# Shaping a minibinder against glutaredoxin

The starting design is a helical minibinder of 65 residues, modelled against a glutaredoxin from Gammaproteobacteria.

Target sequence: MTRKIFNVDNIHPAIAQQIGGGFEQTIAEVEAAVEQHKIVVVGMAGNPYCKGAKKLLDQAGLSYHYLEYGSYFKQWRKRSALKMWLGWQSLPMVFVDQQFVGGKEDLEALLASGAVKA

Starting binder: SKEEMKEAYALIKEMDDDQEAVDQADIYASMFMAGILSVKQMLRLLKKLRKKARKKRAAKRANNQ

This is the structural model for those sequences.
């Protein structure tokens, strides 16, 4: 199923400046990291699935770049912007070889299959 | 308060085997930070999430007999 995105032509001009935007730098940071590193994990403090993803990679002996966007009480807007950008509602967001591969459980499945290598 | 934030983190830790619950907890905490929920409302919702996560965990263990 293709993700539906509301048609910008159907947004009234009176509120158009309030739609989206404002987080271009946050998105650019993730894009740059994905270009520069084989494995990127985007997460937040205090999230057990983010900790789990890092632990899986450490146990596999794989290097990764970790980007942390706040905690449950900090930087929720940046995390929301990333979720809307990617169309993914969970943290962590894991990227391997410039491809989004999902969260902690998806990474675990890829590691178990042998699809992720140094 | 600091005590209430500690309680919220403790509740979230109890749901560490349930990604859907952890995602929902992030939503509730964000709603509190946005001024949509009081801290009391957020904690009440987190406790409901914990109850739901405990039921899922219990159901999984019954299947694993």
């Amino acid at each position: 199923m293709t993700r539906k995105i509301f048609n910008v032509d159907n947004i009234h001009p009176a509120i158009a400046q309030q739609i989206g935007g404002g987080f271009e730098q946050t998105i650019a940071e993730v894009e740059a990291a994905v270009e520069q590193h084989k494995i990127v994990v985007v997460g937040m403090a205090g999230n057990p699935y983010c900790k789990g993803a890092k632990k899986l990679l450490d146990q596999a002996g794989l290097s990764y770049h970790y980007l942390e966007y706040g905690s449950y009480f900090k930087q929720w807007r940046k995390r929301s912007a990333l979720k809307m950008w990617l169309g993914w509602q969970s943290l962590p967001m894991v990227f391997v070889d410039q491809q989004f591969v999902g969260g902690k459980e998806d990474l675990e499945a890829l590691l178990a299959s042998g699809a992720v290598k140094a | 308060s600091k005590e209430e934030m500690k309680e919220a983190y403790a509740l979230i830790k109890e749901m560490d085997d349930d990604q859907e619950a952890v995602d929902q907890a992030d939503i509730y905490a964000s709603m509190f930070m946005a001024g949509i929920l009081s801290v009391k409302q957020m904690l009440r919702l987190l406790k409901k999430l914990r109850k739901k996560a405990r039921k899922k965990r219990a159901a999984k263990r019954a299947n694993n007999q």

The binder lays its second helix across the target. At one end, its Gln19, Val22 and the preceding loop meet the target's Pro48 and Tyr49. In the middle, binder Asp23 and Asp26 face target Ser90, Arg79 and Lys83. The rest of this helix, along with the first and third, gathers around the target's aromatic Tyr72, Phe73 and Trp76.

All structures and effects on binding here are computed, with none measured in a laboratory. Mutations are always in the binder, and each mutant is compared with the parent sequence, meaning the best design so far.

## Asp23Glu + Ala29Leu + Met33Asp

Asp23 hydrogen-bonds to the target's Ser90, Ala29 rests on its Tyr72 and Phe73, and Met33 lies against its Phe73 and Trp76. Would this mutant bind less well than the parent sequence?

Yes, far less well in the prediction, and it finds no reliable placement. A charge pressed against aromatic rings at position 33 is a plausible problem, but the mutations cannot be judged separately.

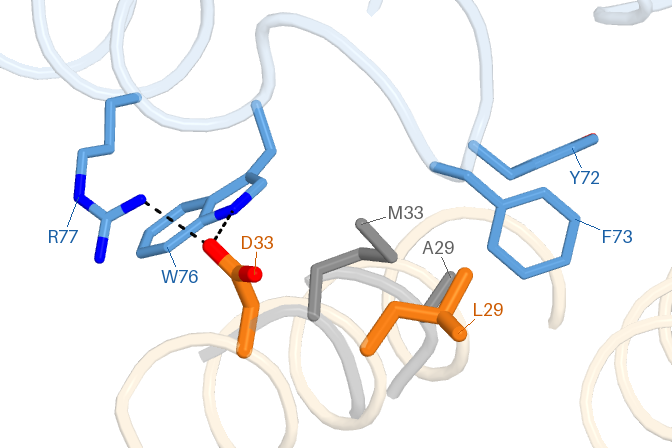
Met33Asp and Ala29Leu beside target Tyr72, Phe73, Trp76 and Arg77, with old side chains gray, new ones orange and target residues blue. Only one of the repeated predictions is pictured each time, with dashes for its possible hydrogen bonds; some don't hold up in repeat predictions, and the text doesn't count them.

## Ile12Val + Asp23Phe + Asp26Arg

Ile12 touches the target's Tyr72 and Asp23 bonds to its Ser90. Asp26 sits against target Met44 and Tyr72 and forms salt bridges with Arg79 and Lys83. Does this mutant lose affinity?

Yes, predicted affinity falls sharply, and how it would dock is uncertain. Arginine at 26 would face positive charges and phenylalanine at 23 cannot keep the hydrogen bond, so either could contribute.

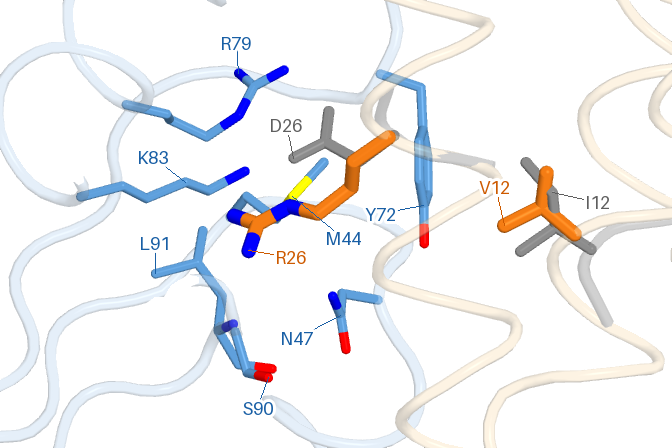
Asp26Arg and Ile12Val overlaid on the earlier pose, near target Met44, Tyr72, Arg79 and Lys83.

## Ser30Ala + Ala34Glu

Ser30 and Ala34 both lean on the target's Trp76. Should we worry that changing them might wreck binding?

No, predicted binding improves, and this mutant becomes the parent sequence. Both new residues still touch Trp76, while Glu34 also hydrogen-bonds to it and forms a salt bridge with target Arg77. Those bonds may explain the gain, though alanine's preference for helices could help too.

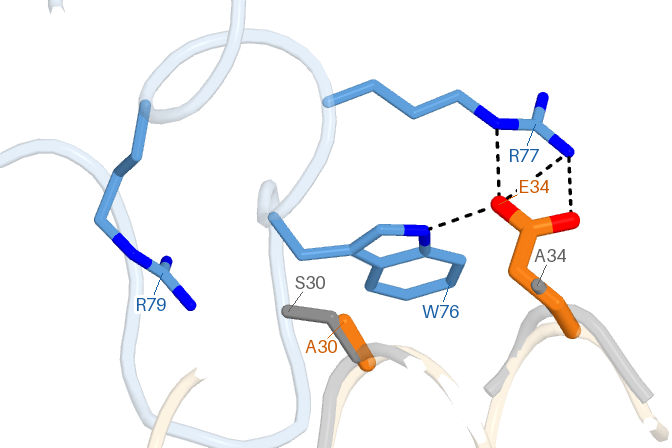
Ser30Ala and Ala34Glu with target Trp76, Arg77 and Arg79.

## Ala25Ile

Ala25 only grazes the target's Tyr72. Is isoleucine here beneficial, detrimental or neutral?

Beneficial, by the prediction, and Ile25 joins the parent sequence. It settles against Tyr72, probably covering ring surface that alanine cannot reach. The binder's first helix also changes its contacts: Ile12 gains target Phe73, Ala8 loses it, and Tyr9 lets go of target Ser71 and Tyr72.

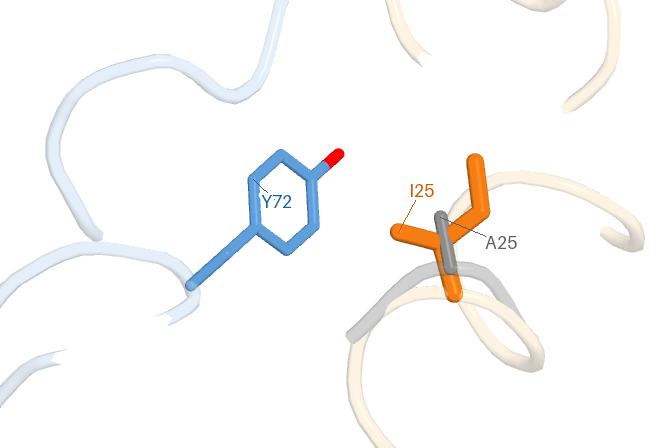
Ala25Ile beside target Tyr72.

## Asp16Ser + Asp23Thr + Glu34Val

Asp16 touches the target's Pro48, Asp23 bonds to its Ser90, and Glu34 engages its Trp76 and Arg77. Is replacing them neutral for binding?

No, it is predicted to be very detrimental, leaving no trustworthy arrangement of the complex. Valine cannot form the salt bridge to Arg77, but with acidic groups gone from several places, the cause stays open.

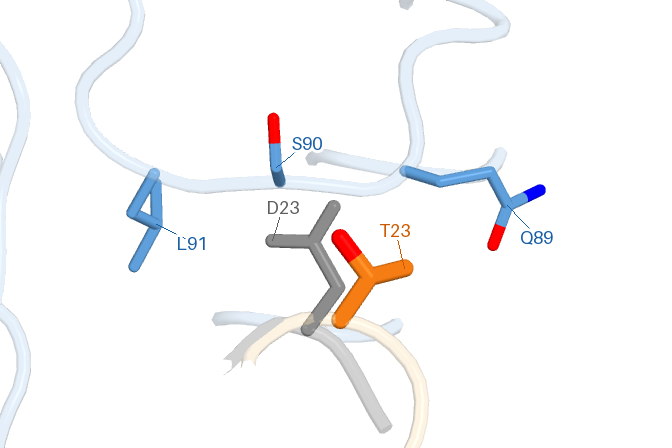
Asp23Thr with target Gln89, Ser90 and Leu91.

## Met42Ala

Met42 reaches from the binder's third helix to the target's Phe73. Does the alanine mutant hold on more tightly?

Seemingly not; its predicted grip loosens. Ala42 makes no consistent contact with the target, and binder Ile12 also loses Phe73. The long methionine probably helps complete the nonpolar pocket around that ring.

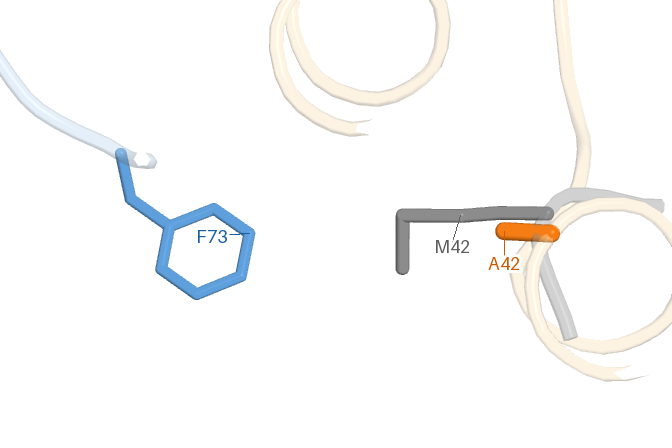
Met42Ala beside target Phe73.

## Ala30Tyr

Ala30 rests on the target's Trp76. Would a tyrosine there bind less well than the parent sequence?

No, about as well, according to the prediction, and Ala30 stays. Tyr30 touches target Arg77 and Ser80 as well as Trp76. There appears to be room for a large ring, but the added contact brings no clear benefit.

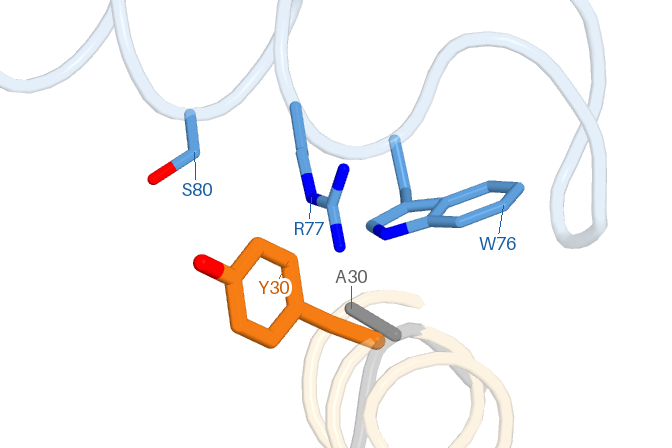
Ala30Tyr with target Trp76, Arg77 and Ser80.

## Val22Ile + Ile25Val

Val22 sits against the target's Pro48 and Tyr49, and Ile25 against its Tyr72. Does swapping these side chains cost affinity?

Yes, computed affinity drops. Both positions keep their partners, but binder Ile12 loses target Phe73 and binder Met33 loses Trp76. Shortening residue 25 may give back some of the earlier gain, although the change at 22 clouds that reading.

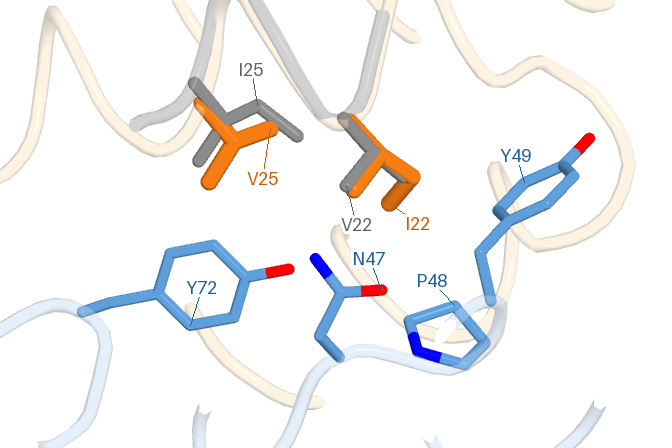
Val22Ile and Ile25Val with target Asn47, Pro48, Tyr49 and Tyr72.

## Asp17Phe + Met33Ala

Asp17 makes a backbone hydrogen bond to the target's Tyr49, while Met33 spans its Phe73 and Trp76. Is there reason to fear for binding?

Yes, binding is predicted to worsen. Phe17 keeps the backbone bond, whereas Ala33 touches Trp76 but no longer Phe73. That lost packing is a likely cost, though Phe17 may share the blame.

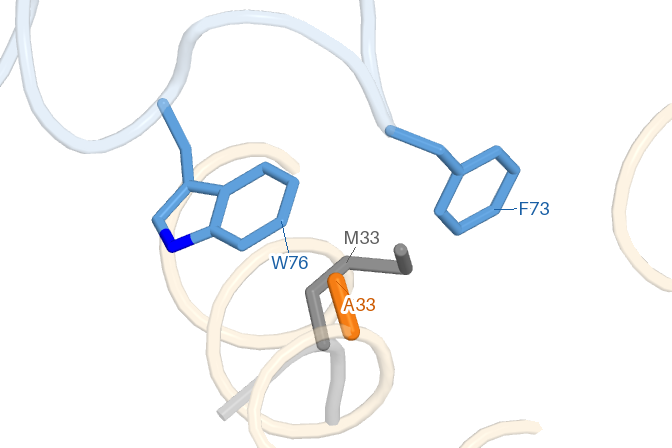
Met33Ala with target Phe73 and Trp76.

## Asp23Gln

Asp23 nestles against the target's Ser90 and hydrogen-bonds to it. Which describes glutamine here: beneficial, detrimental or neutral?

Detrimental, in the model. Gln23 touches target Gln89 and Ser90 without making the hydrogen bond, and binder Gln19 loses its bond to the backbone of target Leu91. The longer, uncharged side chain seems a poorer fit for this loop.

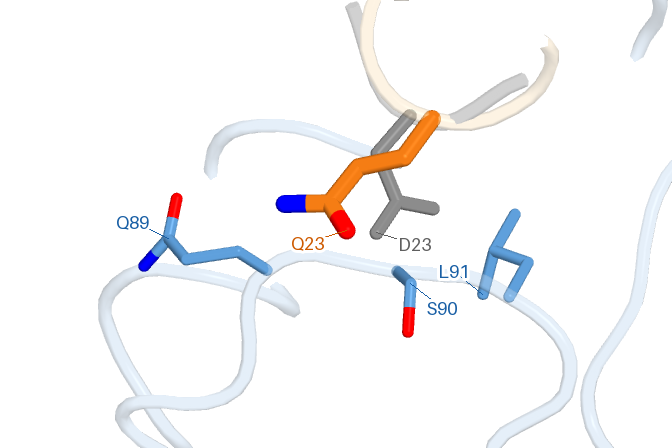
Asp23Gln with target Gln89, Ser90 and Leu91.

## Asp26Asn + Glu34Ala

Asp26 pairs with the target's Arg79 and Lys83, and Glu34 with its Arg77, while also bonding to Trp76. Does binding stay level without these charges?

No, it is predicted to suffer badly. Asn26 keeps its packing and hydrogen-bonds to Arg79, and Ala34 still touches Trp76, but the salt bridges are gone. Binder Gln19 also loses its bond to target Leu91, while Val22 gains Tyr72. Charge pairing probably matters here, though each position's share is unknown.

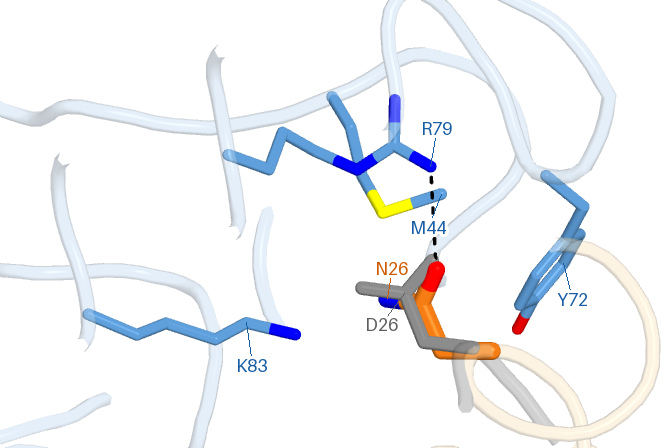
Asp26Asn with target Met44, Tyr72, Arg79 and Lys83.

## Val22Ile + Ala29Ile + Glu34Asp

Val22 meets the target's Pro48 and Tyr49, Ala29 its Tyr72 and Phe73, and Glu34 its Trp76 and Arg77. Does this mutant hold the target more tightly?

Seemingly yes; predicted binding improves, and all these mutations enter the parent sequence. Ile22 trades Pro48 for Tyr72, Ile29 lies on the same rings as before, and Asp34 preserves the hydrogen bond and salt bridge. Fuller packing around Tyr72 may outweigh the contacts lost by binder Ile12 with Phe73, Asp18 with Tyr49 and Asp26 with Met44. No single mutation can take the credit, and Val22Ile also appeared in a mutant predicted to be weaker.

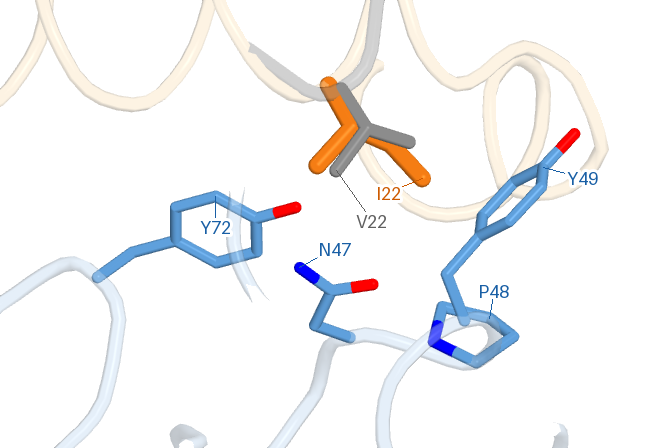
Val22Ile with target Asn47, Pro48, Tyr49 and Tyr72.

## Asp23Ser + Asp26Phe

Asp23 now touches the target's Gln89 while bonding to Ser90, and Asp26 contacts its Tyr72, Arg79 and Lys83. Would this mutant bind less well than the parent sequence?

Yes, much less well by prediction, with no dependable binding position. Phenylalanine would put an uncharged ring where the target's basic side chains had an acidic partner, and serine may add to the loss.

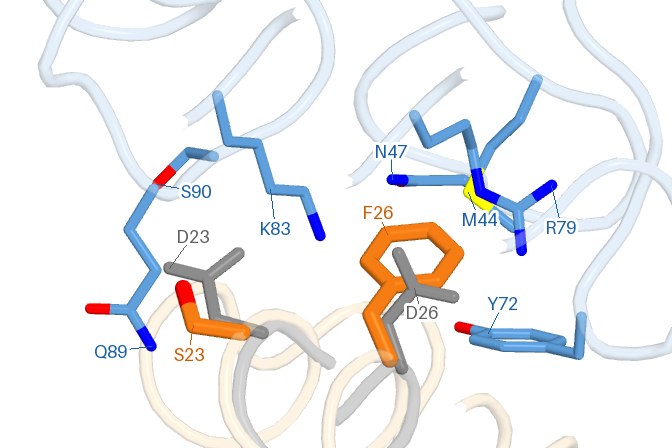
Asp26Phe and Asp23Ser overlaid on the earlier pose, near target Tyr72, Arg79, Lys83, Gln89 and Ser90.

## Asp18Ala + Ile25Arg

Asp18 just brushes the target's Tyr49, and Ile25 presses on its Tyr72. Is affinity lost with this pair?

Yes, the predicted loss is large. Ala18 remains marginal, while Arg25 touches Tyr72 and hydrogen-bonds to the backbone of target Gly46. Neighboring contacts reshuffle, with binder Ile22 and Asp26 losing Tyr72 and Tyr9 gaining it. A long, charged side chain may unsettle this nonpolar cluster, though Asp18Ala is not ruled out.

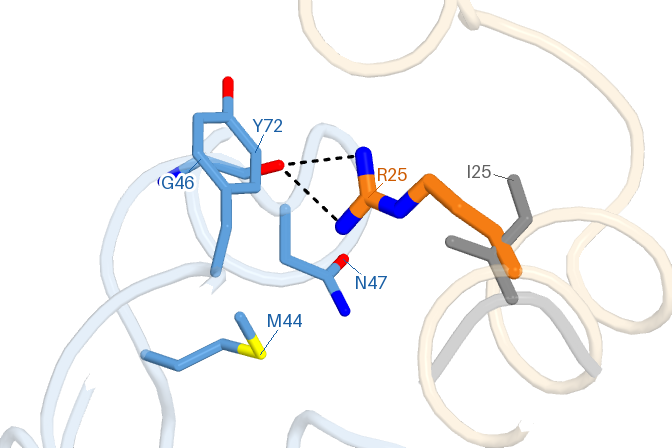
Ile25Arg with target Met44, Gly46, Asn47 and Tyr72.

## Asp23Glu

Asp23 lies against the target's Gln89 and Ser90, hydrogen-bonding to the latter. Should a longer acid here worry us?

Yes, binding is expected to weaken. Glu23 touches both residues but lacks the hydrogen bond. Binder Gln19 picks up a bond to Ser90 and loses its backbone bond to target Tyr49. Since the charge is unchanged, aspartate's shorter reach is probably what suits this spot.

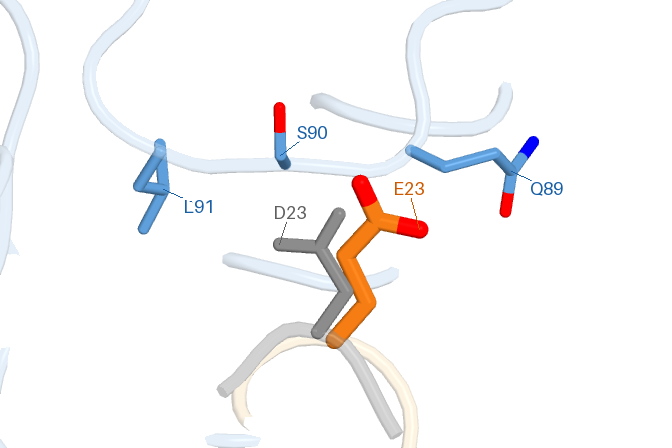
Asp23Glu with target Gln89, Ser90 and Leu91.

## Asp16Met + Ala30Met + Asp34Trp

Asp16 touches the target's Pro48, Ala30 its Trp76, and Asp34 bonds to Trp76 and Arg77. Are these bulkier residues beneficial, detrimental or neutral?

Strongly detrimental, as computed. Met16 reaches target Tyr72 as well as Pro48, while binder Asp26 loses Tyr72. Met30 and Trp34 both lie on Trp76, but the hydrogen bond and salt bridge at 34 disappear. Extra nonpolar bulk seems a poor exchange for them, though the effects are entangled.

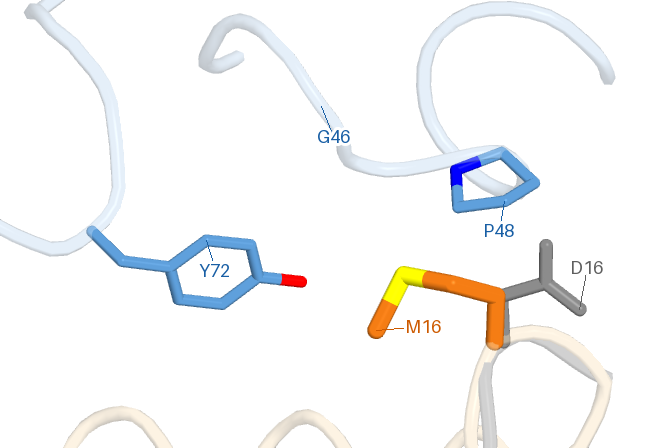
Asp16Met with target Gly46, Pro48 and Tyr72.

## Ile12Val + Asp23Glu

Ile12 rests against the target's Tyr72, and Asp23 against its Gln89 and Ser90. Is this combination neutral for binding?

No, predicted binding is far weaker. Val12 still touches Tyr72, Glu23 again lacks the Ser90 bond, and binder Gln19 loses its bond to target Leu91. The drop exceeds that of Asp23Glu alone, suggesting that trimming Ile12 adds a cost in this setting.

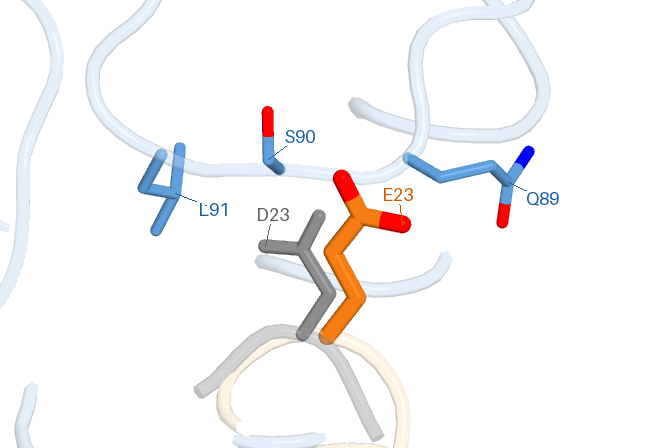
Asp23Glu, in the mutant that also carries Ile12Val, with target Gln89, Ser90 and Leu91.

## Asp26Leu

Asp26 borders the target's Tyr72 and forms salt bridges with its Arg79 and Lys83. Does leucine give a firmer hold?

Seemingly not; the predicted grip loosens greatly, and the model cannot place the binder with assurance. Leucine is close to aspartate in shape but has no charge, so this lone mutation points to the salt bridges as an anchor.

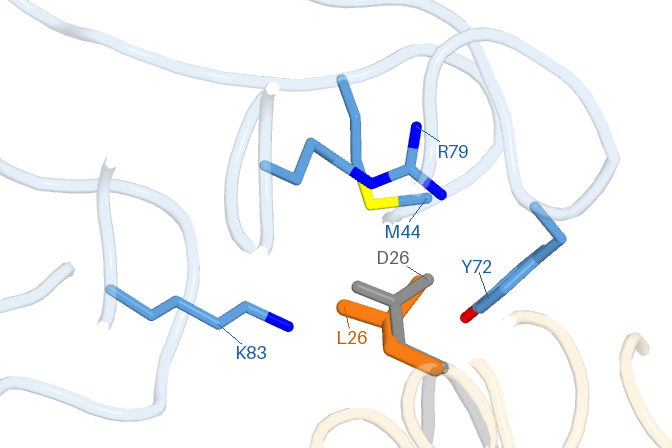
Asp26Leu overlaid on the earlier pose, near target Met44, Tyr72, Arg79 and Lys83.

## Met33Val

Met33 lies across the target's Phe73 and Trp76. Would the valine mutant bind less well than the parent sequence?

Yes, far less well in the prediction. Val33 still touches both rings, so its own contacts do not explain the drop. Binder Asp34 loses its hydrogen bond to Trp76, Asp26 loses Tyr72 and Asp23 loses Gln89, while Ile22 regains Pro48. Valine's branching near the backbone may disturb how the helix sits.

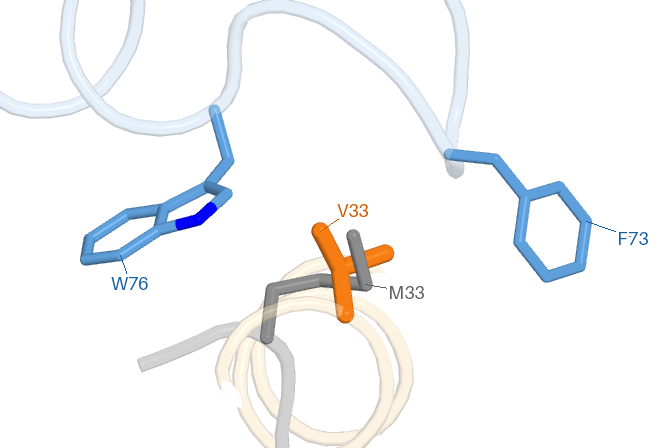
Met33Val with target Phe73 and Trp76.

## What this target wants

The best design differs from the start by Val22Ile + Ala25Ile + Ala29Ile + Ser30Ala + Ala34Asp. It is predicted to bind far better, with a confidently modelled interface.

Final binder: SKEEMKEAYALIKEMDDDQEAIDQIDIYIAMFMDGILSVKQMLRLLKKLRKKARKKRAAKRANNQ

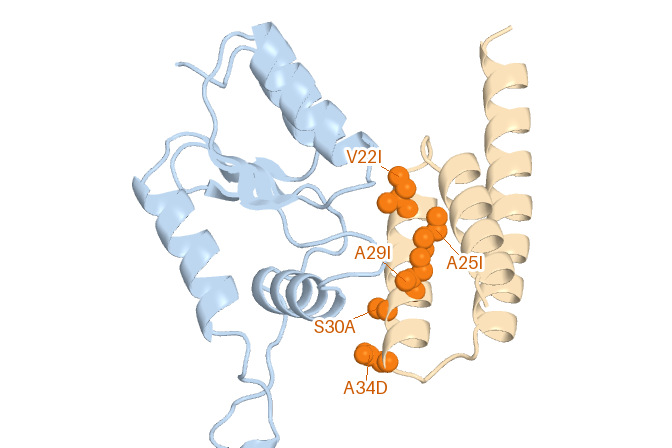
The final complex, with the target pale blue, the binder pale orange and side chains that differ from the start as orange spheres.

The predictions favor a binder that combines well-placed acids with nonpolar cover for the target's aromatic rings. Binder Asp26 should face target Arg79 and Lys83. At 23, aspartate bonds to target Ser90, which glutamate and glutamine fail to do. At 34, the favored designs carry either acid to engage target Trp76 and Arg77.

Around target Tyr72 and Phe73, the models prefer isoleucine at binder position 25 and, with less direct evidence, at 12, 22 and 29. Met33 is worth keeping against Phe73 and Trp76, as is Met42, though it is not among the final design's steady contacts. Position 30 accepts alanine or tyrosine. Binder Asp17 and Gln19 hold the other end through hydrogen bonds to target Tyr49 and, for Gln19, Leu91.

The changes that the predictions discourage are removing the acidic partners of the target's basic residues, lengthening Asp23, shortening the methionines and, more tentatively, placing charges within the nonpolar cluster.